The target is an F-box domain-containing protein from Bdelloidea, possibly a single domain of it: MENAFIQLFDLPDEILIIIFKKLNNVELLYSLMDVNKRLNQILHDPIFTDRLSLVKVTSNGLAYPLVDAVLDRFCLQIVPEIHNKIKWLSLESLSMERILLATDYPNLCGLGLYNMNEKTAMRFFRGNEFDFHFF

The starting design is an 80-residue minibinder: NKKEEQREKNKKDGEEFMKKLKEENDDIEIEYLGEADEDGAPQVYRIIKKKGDKKLLIYLTIWKDKKAEQKPLKLAKKLN

The site centers on an exposed strand edge. The binder's third strand pairs with it through backbone hydrogen bonds to target C109, L111, L113 and M116. On one side of this joined sheet, the binder's first helix and strand side chains meet a hydrophobic surface formed by target A121, M122, F125 and F130. On the other, its second helix lies against target L62, Y64 and L94.

All structures and binding changes described here are computational predictions, not experimental observations. Each trial mutates the reference, meaning the best binder so far, and is compared with it. Mutations carry forward only when the variant becomes the new reference.

Trial 1 makes L79F in the second helix, and predicted binding is unchanged. Neither leucine nor phenylalanine keeps a steady contact with the target, so the larger ring appears to have nothing to engage.

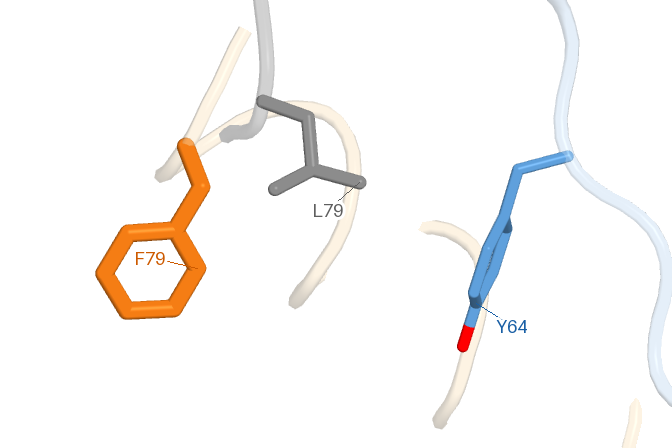
L79F beside target Y64, with the old side chain in gray, the new one in orange and target residues in blue. Only one of the repeated predictions is pictured each time, with dashes for its possible hydrogen bonds; the text goes by what most predictions agree on, which may be fewer bonds.

Trial 2, F17N/L60V, ranks worse. In the first helix, F17 lies against target E118, A121 and M122, whereas asparagine offers only a hydrogen bond to E118. On the third strand, valine keeps target L113 and M116 but trades A121 for F125. A polar bond may be poor compensation for lost hydrophobic packing, though the two mutations' effects cannot be separated.

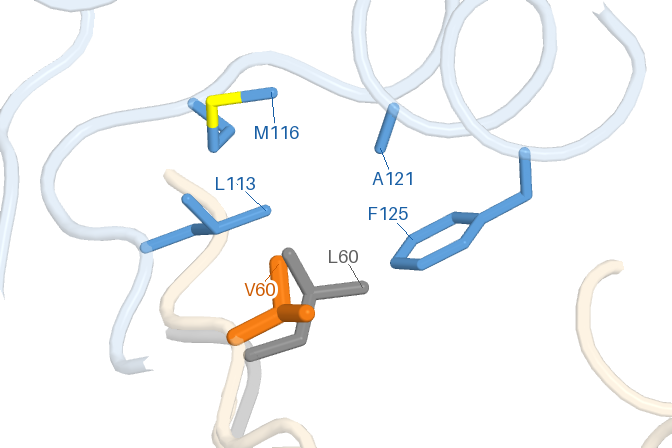
L60V with target L113, M116, A121 and F125.

In trial 3, Y59E/W63I is predicted to stabilize the complex and becomes the reference. Position 59, on the third strand, gives up its contact with target W88 and hydrogen-bonds to target Y114. In the following loop, isoleucine still touches target N115 but loses tryptophan's hydrogen bond to it and the contact with target L62. The binder shifts, and its T61 gains a backbone hydrogen bond with target N115. Removing bulky rings may let the strands pair more fully, but neither mutation can be credited alone.

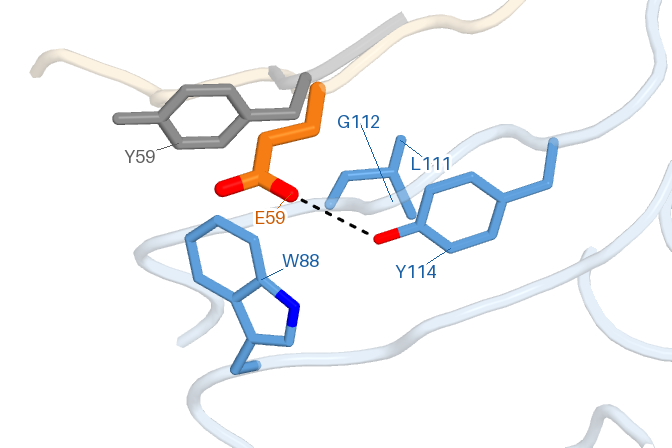
Y59E with target W88, L111, G112 and Y114.

Trial 4 places E69A/A76E in the second helix and ranks about level with the reference. Binder E69 only grazes target N117, and A76 touches target R123; neither replacement holds a steady contact. The pose shifts and the helix loses target M96 and E97, suggesting that these contacts contribute little.

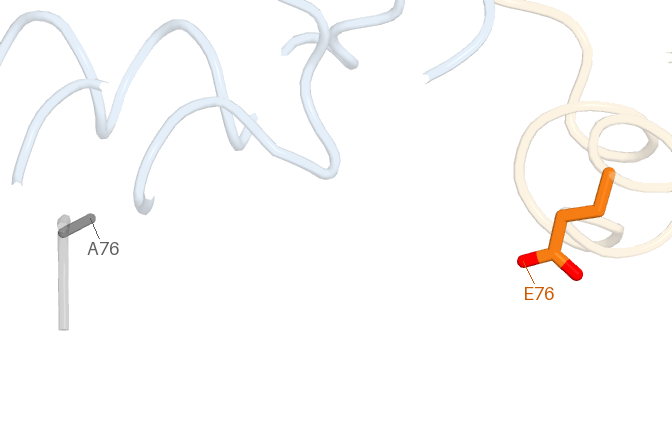
A76E, with the old binder overlaid on the new pose and no target residue near enough to draw.

Trial 5, N25M/L56V, leaves predicted binding unchanged. In the loop after the first helix, methionine rests against target F125, which asparagine scarcely reaches. On the third strand, valine gives up leucine's contacts with target L108, C109, G110, F130 and F134, touching only F135 in a shifted pose. Gain and loss may cancel, or both may be small.

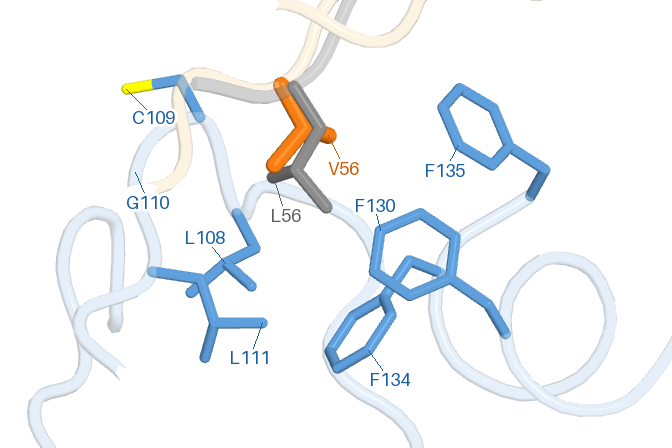
L56V among target L108, C109, G110, F130, F134 and F135.

In trial 6, P72E is expected neither to help nor to hurt. As the pose shifts, this second-helix position leaves target R123 for Y64 and N115, hydrogen-bonding to the latter. The carboxylate also comes close to target E92, where repulsion may offset the new contacts.

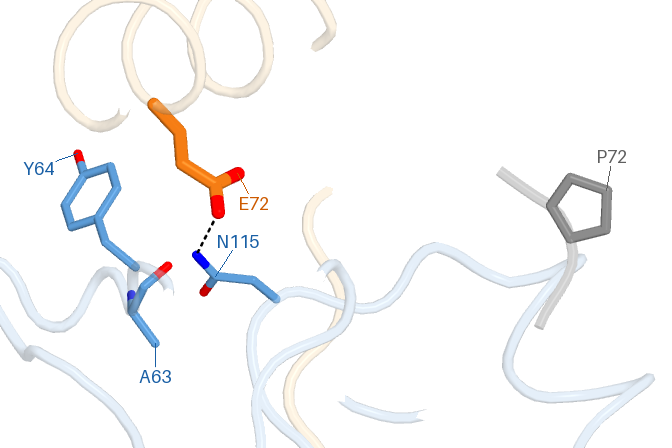
P72E with target A63, Y64 and N115, the old binder overlaid on the new pose.

Trial 7, E38D/L56I, ranks about the same as the reference. Shortening loop residue 38 removes a marginal contact with target N60. Isoleucine at 56 retains target G110, F130 and F134, loses L108 and C109, and adds F135. This hydrophobic patch seems to accept differently shaped aliphatic side chains.

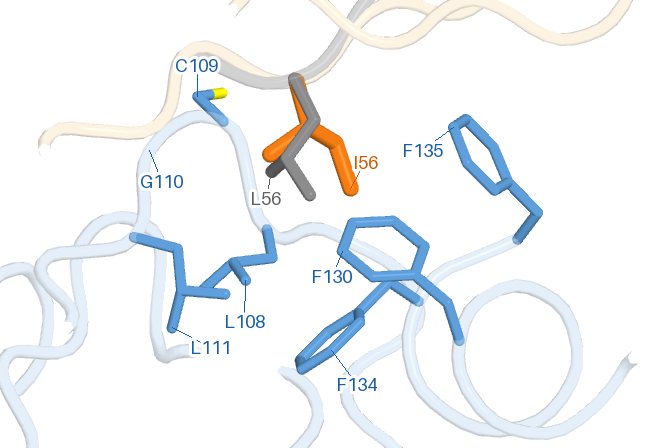
L56I among target L108, C109, G110, F130, F134 and F135.

With D13E/E59D in trial 8, predicted binding is unchanged. Position 13, in the first helix, loses a faint contact with target E118. Aspartate at 59 preserves the backbone pairing and touches target W88, but lacks the hydrogen bond to target Y114. That bond therefore seems dispensable.

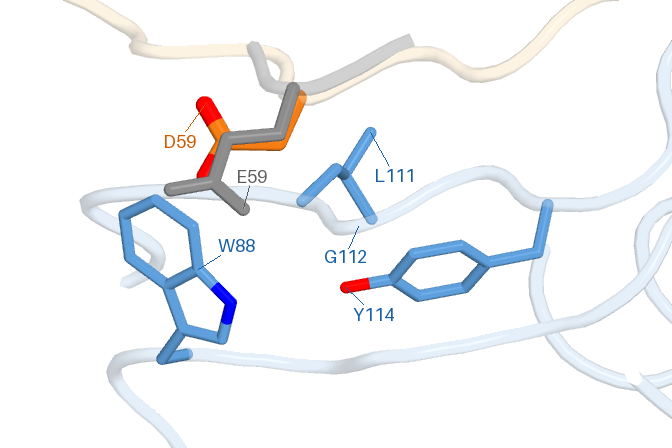
E59D with target W88, L111, G112 and Y114.

Trial 9, E38T, has no appreciable effect on the ranking. Both glutamate and threonine merely brush target N60, so the charge on this loop residue appears unimportant in this pose.

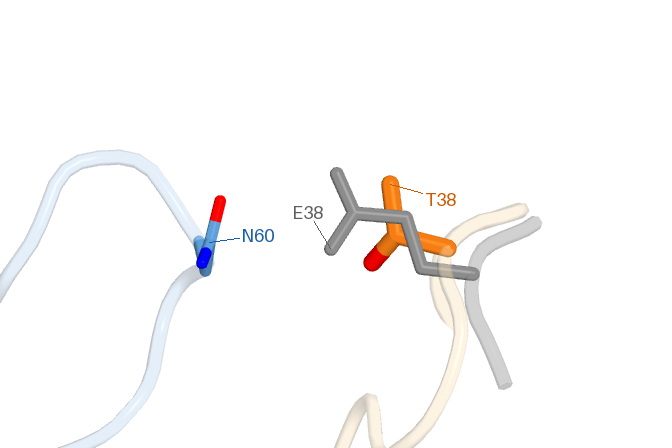
E38T beside target N60.

Trial 10 introduces P72Y, and predicted binding is improved, making this variant the reference. Where proline touches target R123, tyrosine in the shifted pose nestles among target Y64, L94 and N115 and hydrogen-bonds to E92 and the backbone of A63. The rest of the helix leaves target M96 and E97: binder L73 meets target L94, L75 meets target Y64, and E69 bonds to target N117. Glutamate reaches the same region in trial 6 without benefit. The likely difference is that tyrosine supplies a broad ring and a neutral hydrogen-bond donor, which suits the nearby acid.

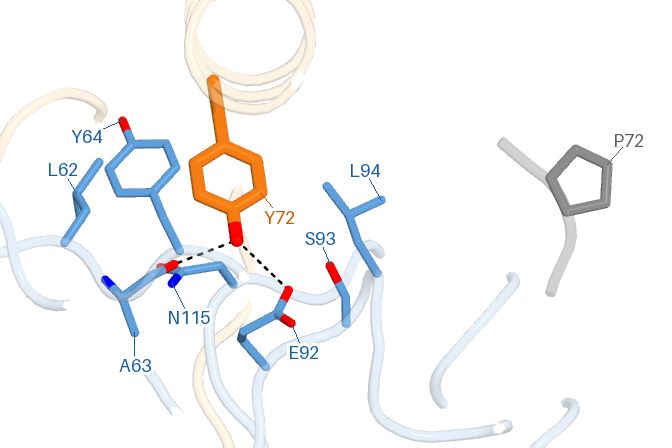
P72Y with target A63, Y64, E92, L94 and N115, the old binder overlaid on the new pose.

In trial 11, E38D/K64F is expected to help, and both loop mutations enter the reference. Aspartate keeps the contact with target L62 and adds G61, while neighboring binder D39 settles against target N60 and L62. Phenylalanine forfeits lysine's salt bridge with target E118 but still lies against that residue, perhaps covering the nonpolar part of its side chain. This trial alone cannot divide the credit.

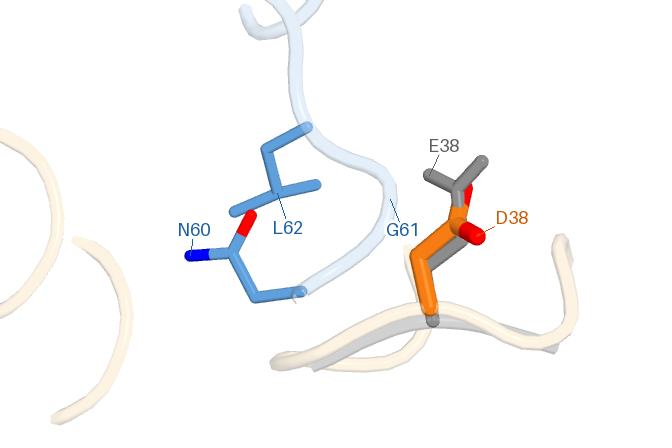
E38D with target N60, G61 and L62.

Trial 12 makes K51N on the second strand and ranks level with the reference. Both side chains touch target F135, a contact that apparently needs neither lysine's length nor its charge.

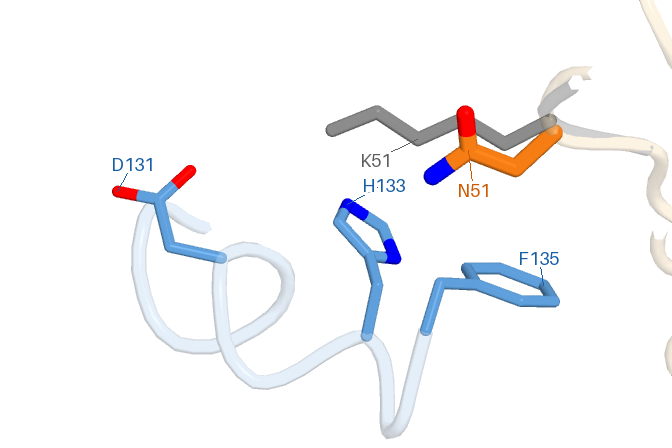
K51N with target D131, H133 and F135.

Trial 13, L57V/K66H, is predicted to leave the stability of the complex unchanged. On the third strand, valine preserves both the contact with target W88 and the backbone bonds to C109 and L111. Position 66, in the second helix, has no lasting contact with either side chain.

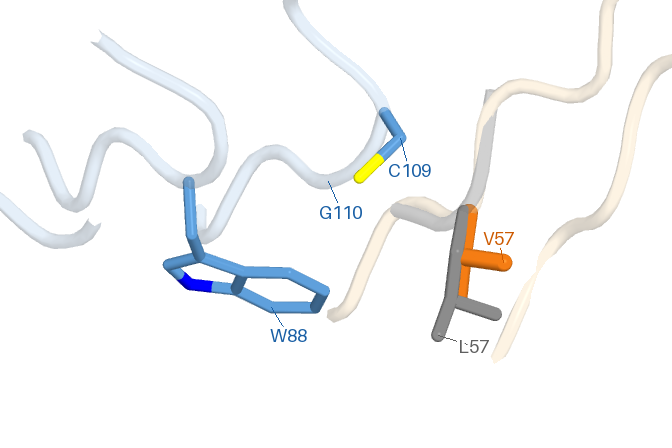
L57V with target W88, C109 and G110.

For L57S/F64Y in trial 14, predicted binding is also unchanged. Serine loses target W88 but maintains the strand pairing, suggesting that position 57 works mainly through its backbone. At binder position 64, tyrosine lies against target E118 as phenylalanine does.

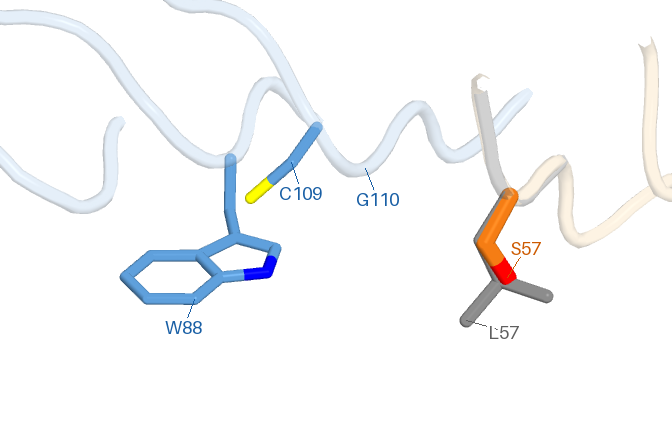
L57S with target W88, C109 and G110.

In trial 15, T61M/I62H is predicted to destabilize the complex substantially. At this end of the third strand, methionine retains the backbone pairing and the contact with target Y114, but loses threonine's side-chain hydrogen bond to the backbone of target N115. Histidine replaces isoleucine's packing against target M116 with hydrogen bonds to the backbone of M116 and E118. Binder D38 also loses target G61 and L62. Both original residues are β-branched and favor strand geometry, so replacing them together may strain this segment, though either mutation could dominate.

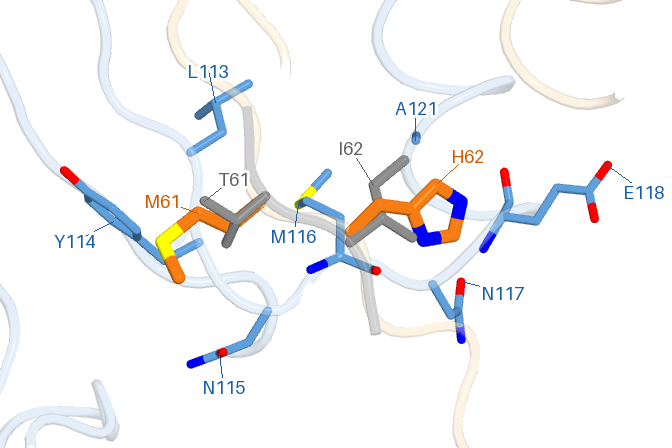
T61M/I62H with target Y114, N115, M116, N117 and E118.

Trial 16, I58W, is expected to hurt. This third-strand isoleucine touches target L113 and F125, and tryptophan reaches L111 and F130 as well. Meanwhile, binder L21 loses target M122, and D38 loses target G61 and L62. The indole may be too bulky, gaining local contacts at the expense of the fit elsewhere.

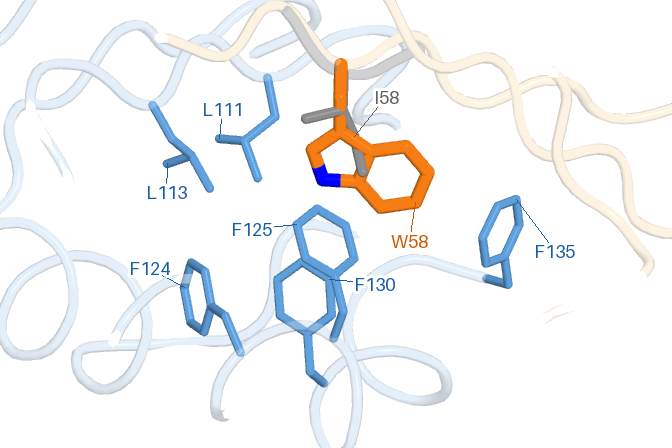
I58W among target L111, L113, F125 and F130.

Trial 17, I63L/E69Q, ranks alongside the reference. Leucine reproduces isoleucine's contact with target N115 and its backbone bond with M116. Glutamine only skims target N117, to which glutamate hydrogen-bonds, so that bond seems to add little.

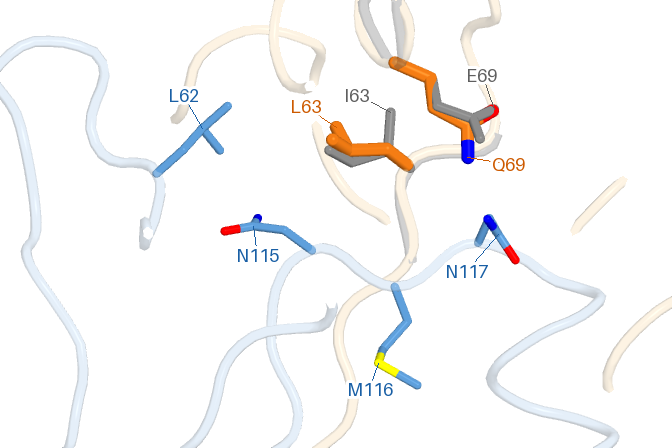
I63L/E69Q with target L62, N115, M116 and N117.

In trial 18, I62V/L75K leaves predicted binding where it was. Valine, also β-branched, keeps isoleucine's contacts with target M116 and N117, consistent with a preference for a compact nonpolar residue. In the second helix, lysine still lies along target Y64 and adds a hydrogen bond to target T58, without evident benefit.

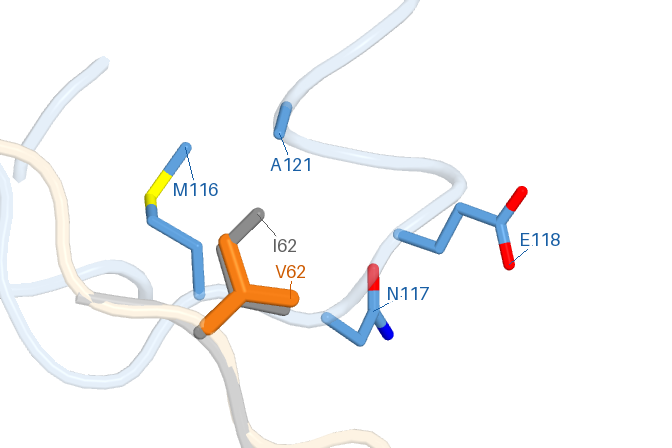
I62V with target M116, N117, E118 and A121.

Trial 19, D38E/D39N, is expected to make little difference. Both loop positions lose their steady contacts with target N60, G61 and L62, including a backbone hydrogen bond to N60. The loop thus seems peripheral, which hints, without isolating it, that K64F matters more in trial 11.

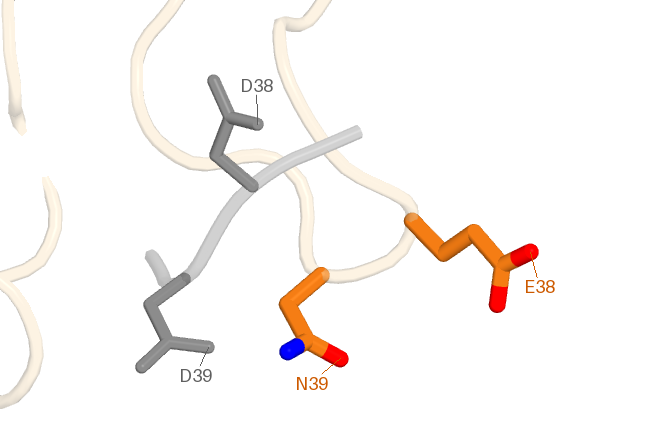
D38E/D39N, with the old binder overlaid on the new pose and no target residue near enough to draw.

The best design is the reference from trial 11, which carries E38D/Y59E/W63I/K64F/P72Y and ranks far better than the start: NKKEEQREKNKKDGEEFMKKLKEENDDIEIEYLGEADDDGAPQVYRIIKKKGDKKLLIELTIIFDKKAEQKYLKLAKKLN

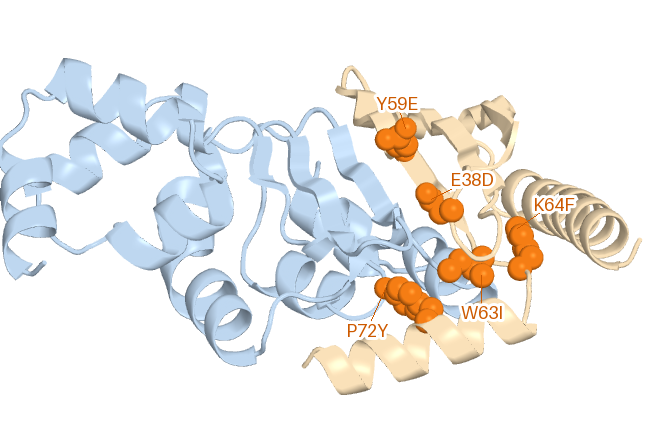
The final complex, with the target in pale blue, the binder in pale orange and side chains that differ from the start as orange spheres.

The predictions favor a binder whose positions 57, 59, 61 and 63 pair through the backbone with the target edge from C109 to M116. Side chains at 57, 59 and 63 have some latitude: leucine, valine or serine serves at 57, and an acid at 59 with an aliphatic residue at 63 is preferred to the original aromatic pair. Threonine at 61 with isoleucine or valine at 62 suits the end of the strand. The target's hydrophobic surface is best met by nonpolar residues at binder positions 17, 56, 58 and 60, with phenylalanine at 17 and moderately sized aliphatics at the others.

The clearest single preference is for tyrosine at binder position 72, between target Y64, L94 and N115 and within bonding reach of E92. An aromatic residue at binder position 64, against target E118, is also favored, though less certainly. The predictions argue against tryptophan at 58, the combination of asparagine at 17 with valine at 60, and above all methionine and histidine together at 61 and 62.